The target is a lysozyme inhibitor LprI-like N-terminal domain-containing protein from Pseudomonadota.

Target sequence: MKTNVLHQVAAGFVFAAMCTQTALAGTTAETLYKQCAAKETNAEQRECYPAAVRQSEVELVAAEKKARAAMVDLERESEGSRSLQPVMAFDKAERAYRAFRTAESNRVVASYGSGNGGGLASYKATIEMNLTRIKQLQGESGGR

Starting minibinder: QNEEERLTELYREAMERLQKAQEKGTMSEAELERMFQAAMRLSAQEPTEETAEMMRELLRLLQ

Backbone model:
Amino acid sequence: MKTNVLHQVAAGFVFAAMCTQTALAGTTAETLYKQCAAKETNAEQRECYPAAVRQSEVELVAAEKKARAAMVDLERESEGSRSLQPVMAFDKAERAYRAFRTAESNRVVASYGSGNGGGLASYKATIEMNLTRIKQLQGESGGR
Amino acid sequence: QNEEERLTELYREAMERLQKAQEKGTMSEAELERMFQAAMRLSAQEPTEETAEMMRELLRLLQ
């Protein structure tokens, strides 16, 4: 018996690739995150995750720039909207997010005590918080 | 003076330069990581003149 599921899986994925690949400009943080998680050893994961963290931060900053521009536009639409200061509220919220992220990453490291898993766990927590924040800023979970 | 907005703008510019350096491969992996971490750390701090100057110095190193 030499049949395996590999040829079946390959046939199933070919038809899905055409249009979405022409739109891609580079590797996303989510893709890098999954690639790092698939590494076989903790040492390989530690070498892999920093690039995923960096990419997640790049994507977060881009999402913040776009979301902030919408708040600038909102202030231009009416005096009532401007009086609620949506741009200032946005900037304060994003700095508070970054401060929380730092504290939570530190909490995660500390929760491992003298063990050697805290660094990996901290990378993962940072990436996941950034990906979640990106979705919130883009409004994917509830419409916008 | 709007120190919150100033720090945000400086951070955004630092991240743009770091992204370009990463894409071009002009920095070693270790230096790239060190610079990203420095920028992220500064961006979470209180938006003071001192924090802004530290971010401006980071930007100069990214030329």

All structures and outcomes here come from comparing computer predictions, not from measurements.

## Variant 1

The reference is the best design so far, initially the starting binder. What happens when it has tyrosine in place of Gln22, which hydrogen-bonds to target Arg54, and aspartate in place of Gln37, which grazes target Val53?

Result: The variant is predicted to bind far worse. The model cannot place it reliably, and neither replacement can be singled out.

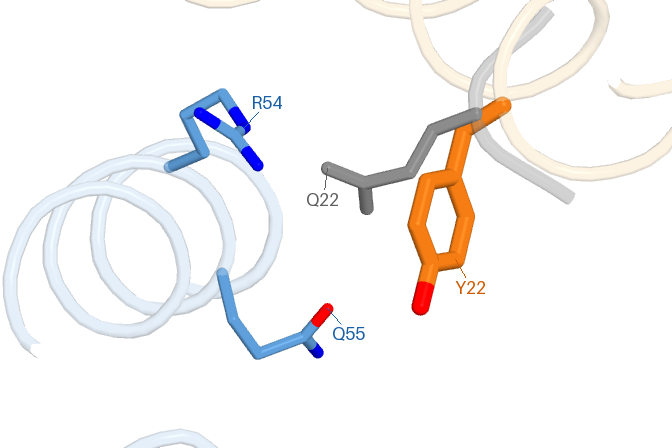
Tyrosine in place of Gln22 near target Arg54 and Gln55, overlaid on the earlier pose, with the old side chain gray, the new orange and target residues blue. Dashes in these pictures mark polar contacts in a single prediction; the text follows the consensus of the predictions, so the two can differ.

## Variant 2

What about glutamate alone in place of Gln22, the hydrogen-bond partner of target Arg54?

Result: Predicted binding is again far worse, with no dependable pose. Glutamate could in principle pair with arginine, so the cause is unclear.

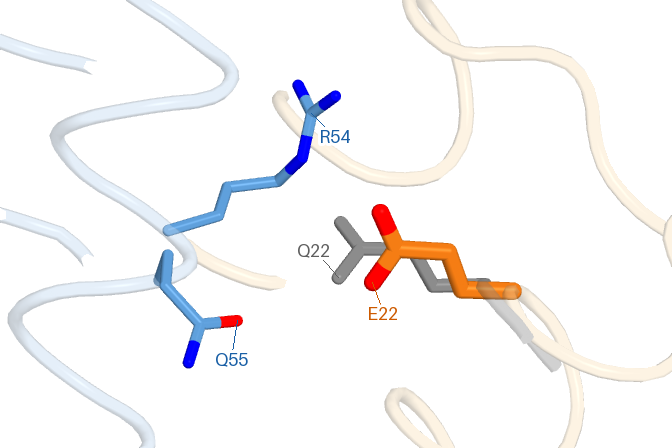
Glutamate in place of Gln22 near target Arg54 and Gln55, overlaid on the earlier pose.

## Variant 3

Binder Ser43 rests against target Arg98, hydrogen-bonding through both side chain and backbone. How does threonine in its place fare?

Result: It is predicted to bind far worse. The backbone bond disappears, and although binder Glu5 gains a salt bridge to target Arg68, the first helix loses packing on target Val58 and Val61. Threonine's branch may shift the binder's seating.

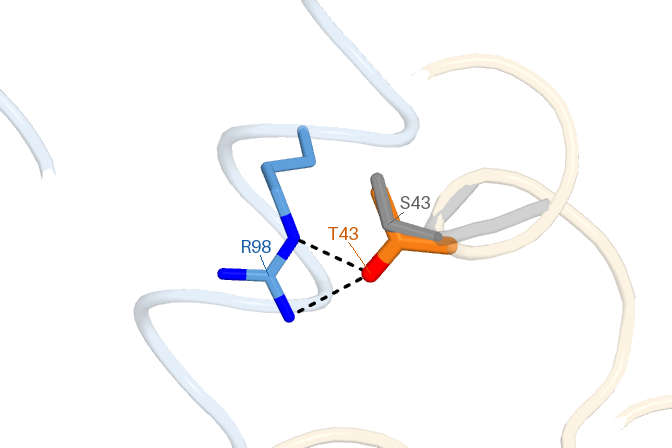
Threonine in place of Ser43 at target Arg98, with the old binder overlaid on the new pose.

## Variant 4

Binder Phe36 lies against target Arg54 and Val58. What does threonine in its place do?

Result: The model predicts far worse binding. Threonine only brushes target Arg54 and Glu57, and binder Glu33 loses its salt bridge to Arg54. A short side chain probably cannot replace the ring's broad nonpolar surface.

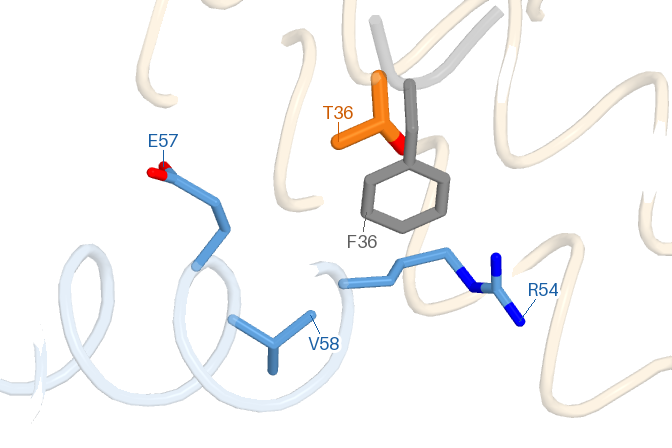
Threonine in place of Phe36 beside target Arg54, Glu57 and Val58.

## Variant 5

Binder Ser43 and Ala44 both touch target Arg98, the serine with hydrogen bonds. What follows from alanine in place of Ser43 and glutamate in place of Ala44?

Result: This pair is predicted to bind better and becomes the reference. Ala43 gives up the hydrogen bonds, while Glu44 packs against target Arg98 and Thr102 and hydrogen-bonds to the latter. That longer reach may help, though the replacements are not tested separately.

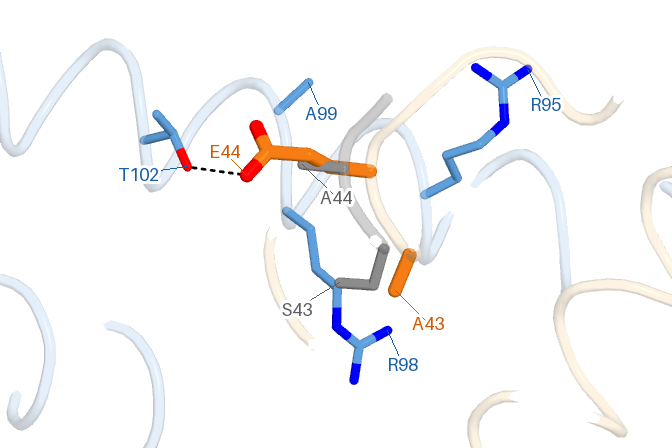
Alanine in place of Ser43 and glutamate in place of Ala44, near target Arg95, Arg98 and Thr102.

## Variant 6

Binder Glu16 and Glu29 form salt bridges with target Lys65 and Arg54, respectively. Leu32 touches that same arginine, and Ala43 skims target Arg95 and Arg98. What happens with aspartate in place of Glu16, serine in place of Glu29, phenylalanine in place of Leu32 and glycine in place of Ala43?

Result: Far worse binding is predicted, and the pose is uncertain. Losing a charge partner for Arg54 or loosening the helix with glycine could each contribute.

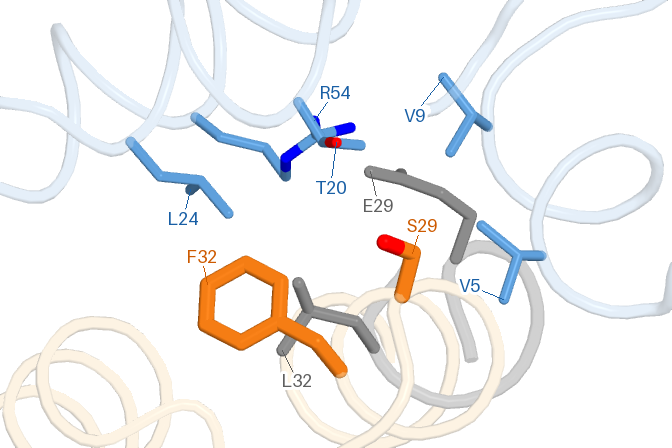
Serine in place of Glu29 and phenylalanine in place of Leu32, with target Val5, Val9, Thr20, Leu24 and Arg54.

## Variant 7

Binder Glu5 touches target Val87 near the like-charged Glu75, and binder Met15 meets target Glu57 and Val61. Binder Glu33 pairs with target Arg54, while Ala38 has no steady partner. How do alanine in place of Glu5, isoleucine in place of Met15, asparagine in place of Glu33 and arginine in place of Ala38 fare?

Result: The variant is predicted to bind better, and all four carry forward. Ile15 packs against target Val58 and Val61, Asn33 hydrogen-bonds to Arg54, Ala5 makes little contact and Arg38 nothing steady. Binder Phe36 adds contact with target Glu57, and Ala43 gains a backbone bond to target Arg98. Less repulsion and a snugger nonpolar fit are plausible reasons, but neither is isolated.

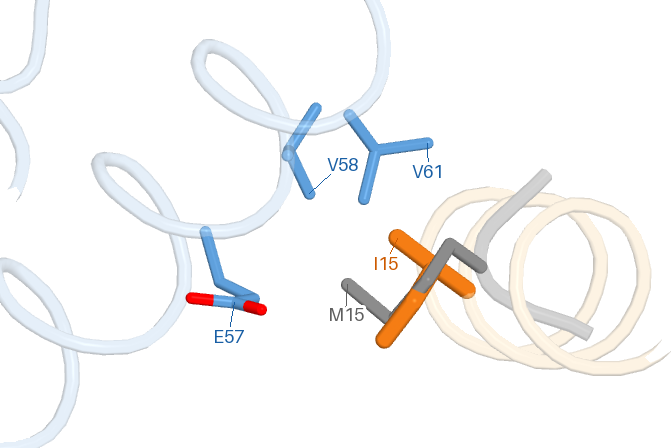
Isoleucine in place of Met15 beside target Glu57, Val58 and Val61.

## Variant 8

Binder Met40 packs against target Glu57. What is the effect of phenylalanine in its place?

Result: It is predicted to bind far worse. The ring still meets Glu57, but binder Phe36 no longer does, and binder Thr8 and Arg41 lose target Asp91 and Thr102, respectively. A rigid ring may crowd a spot that suits flexible methionine.

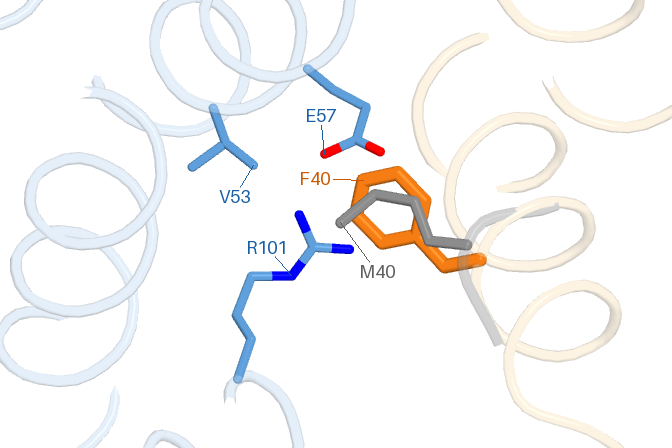
Phenylalanine in place of Met40 near target Val53, Glu57 and Arg101.

## Variant 9

Binder Gln19 touches target Val58, and Gln22 hydrogen-bonds to target Arg54. What about isoleucine in place of Gln19 and phenylalanine in place of Gln22?

Result: Predicted binding becomes far worse. Ile19 keeps Val58, but Phe22 finds no steady partner and binder Thr8, Glu9 and Ile15 lose contacts. Every variant lacking Gln22 has fared poorly, suggesting that its neutral amide matters.

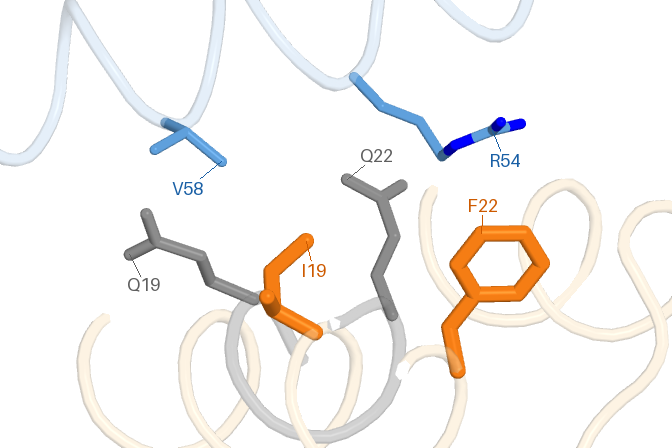
Isoleucine in place of Gln19 and phenylalanine in place of Gln22, near target Arg54 and Val58.

## Variant 10

Binder Phe36 now spans target Arg54, Glu57 and Val58. What does glycine in its place do?

Result: The variant is predicted to bind far worse and has no reliable pose. Glycine probably leaves a hollow and may also weaken the helix.

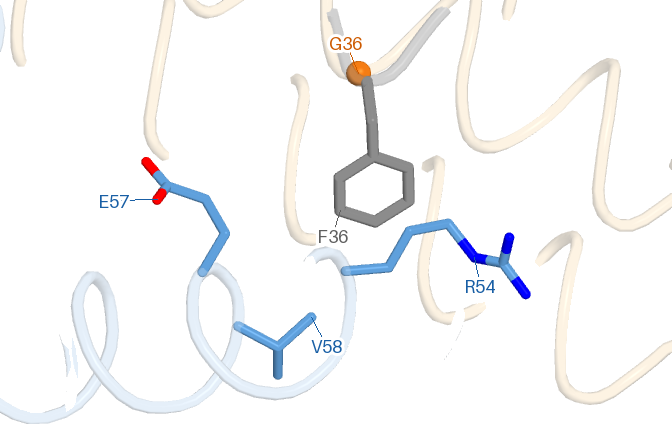
Glycine in place of Phe36 near target Arg54, Glu57 and Val58, overlaid on the earlier pose.

## Variant 11

Binder Glu44 lies along target Arg98, Ala99 and Thr102, hydrogen-bonding to the last. What happens with isoleucine in place of Glu44 and tyrosine in place of Phe36, the ring over target Arg54, Glu57 and Val58?

Result: Together they are predicted to bind far worse. Tyr36 loses Glu57, Ile44 packs without the hydrogen bond, and binder Arg41 also loses its bond to Thr102. Either the added hydroxyl or the missing polar group could be responsible.

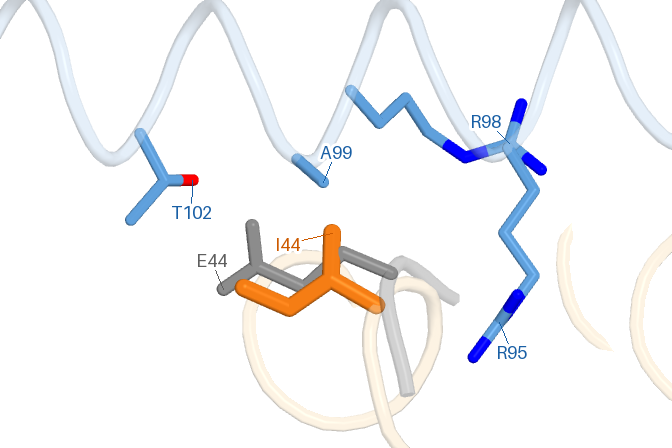
Isoleucine in place of Glu44 beside target Arg98, Ala99 and Thr102.

## Variant 12

Binder Arg12 touches target Val61 and Lys65, close to the like-charged Arg68. How does tyrosine in its place fare?

Result: Better binding is predicted, making this the reference. Tyr12 packs against target Val61, Glu64 and Lys65 and hydrogen-bonds to Glu64. Added packing and relief of repulsion probably outweigh losses elsewhere, including binder Glu16's salt bridge to Lys65.

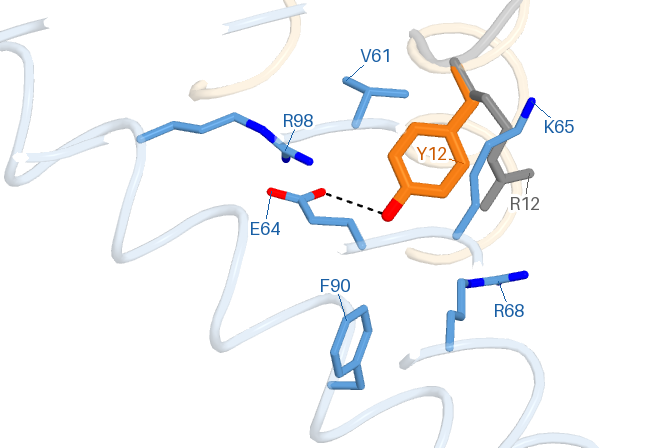
Tyrosine in place of Arg12 among target Val61, Glu64, Lys65 and Arg68.

## Variant 13

Binder Glu9 pairs with target Arg68, and Glu44 hydrogen-bonds to target Thr102. Binder Glu16 and Gln45 graze target Lys65 and Arg95, respectively. What comes of leucine in place of Glu9, aspartate in place of Glu16, phenylalanine in place of Glu44 and glycine in place of Gln45?

Result: The combination is predicted to bind worse. Asp16 gains a salt bridge to Lys65 and Gly45 a backbone bond to Arg95, but Leu9 and Phe44 give up the bonds to Arg68 and Thr102. Those losses may outweigh the gains.

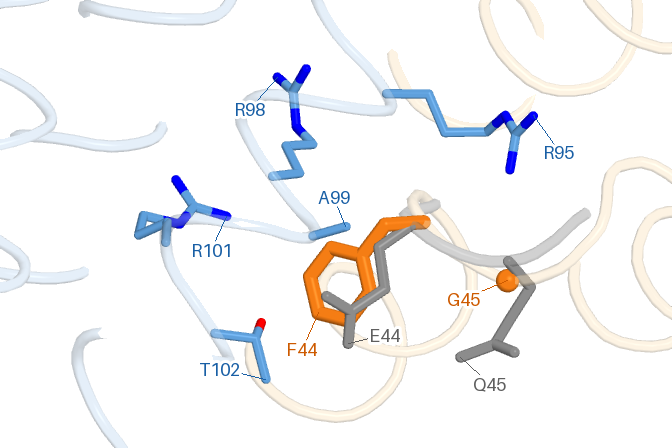
Phenylalanine in place of Glu44 and glycine in place of Gln45, near target Arg95, Arg98 and Thr102.

## Variant 14

Binder Ala5 skims target Arg68 and Asp91, while Glu44 bonds to target Thr102. What about serine in place of Ala5 and glutamine in place of Glu44?

Result: Predicted binding is about the same, so the reference stands. Ser5 hydrogen-bonds to Asp91, and Gln44 keeps glutamate's contacts, suggesting that hydrogen bonding matters more than charge at position 44.

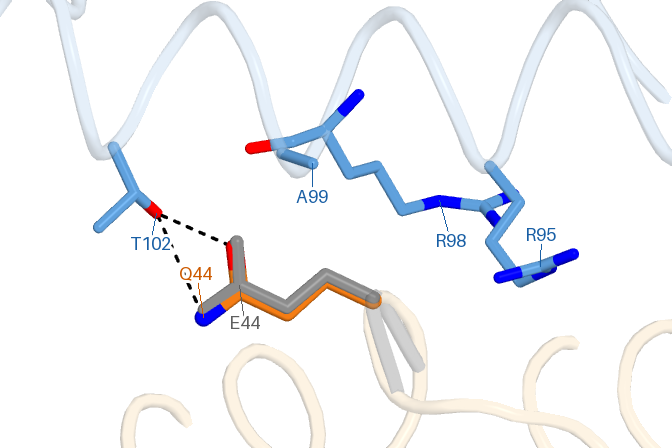
Glutamine in place of Glu44 beside target Arg98, Ala99 and Thr102.

## Variant 15

Binder Glu29 forms a salt bridge with target Arg54. What does aspartate in its place do?

Result: The prediction hardly moves, and Glu29 stays. The shorter acid keeps the bridge, so either length appears to suit.

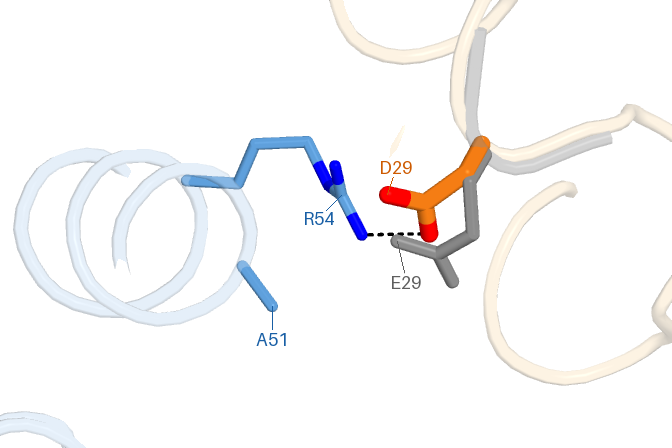
Aspartate in place of Glu29 near target Ala51 and Arg54.

## Variant 16

Binder Asn2, in a loop, touches target Met88. How does threonine in its place fare?

Result: It is predicted to bind about as well, and Asn2 is kept. Threonine makes the same contact, so this edge position seems tolerant.

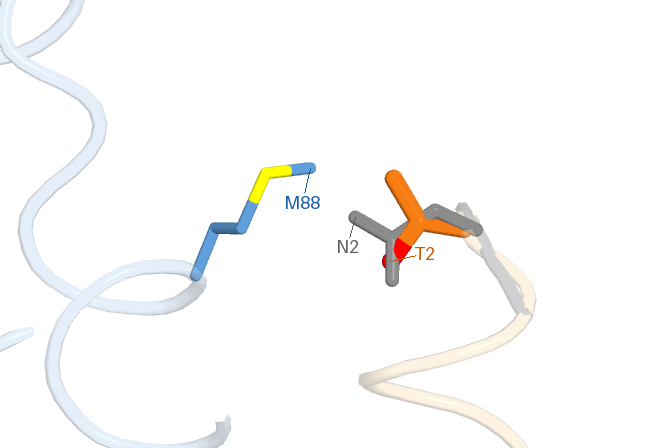
Threonine in place of Asn2 beside target Met88.

## What the predictions favor

The best design is variant 12, which includes the replacements from variants 5 and 7 and is predicted to bind far better than the start.

Final sequence: QNEEARLTELYYEAIERLQKAQEKGTMSEAELNRMFQRAMRLAEQEPTEETAEMMRELLRLLQ

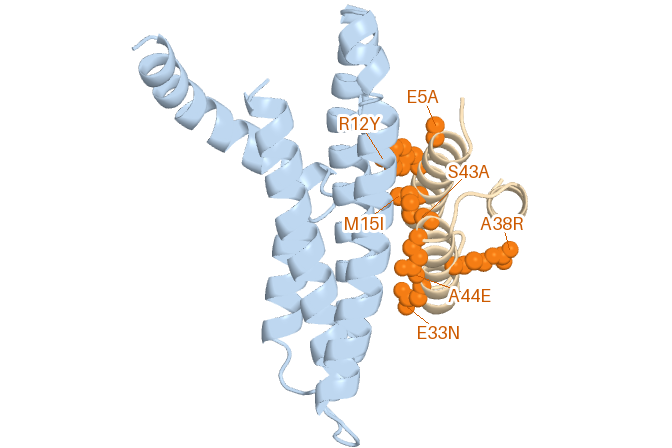
The final complex, with the target pale blue, the binder pale orange and side chains that differ from the start as orange spheres.

The predictions favor two binder helices lying across a helical face of the target. Binder Phe36 and Ile15 cover the nonpolar patch around target Val58 and Val61, with flexible Met40 against target Glu57 and Tyr12 reaching target Glu64. Target Arg54 is best met by Gln22, Asn33 and an acid at binder position 29.

Further along, the models favor a small residue such as alanine at binder position 43 against target Arg98, and glutamate or glutamine at 44 for target Thr102. Binder Glu4 and Glu46 pair with target Arg95, and Glu9 with target Arg68.

They argue against shrinking Phe36, replacing Gln22, or putting phenylalanine at 40, threonine at 43 or arginine at 12. Nonpolar residues at 44 also look unfavorable, though they appear only alongside other replacements.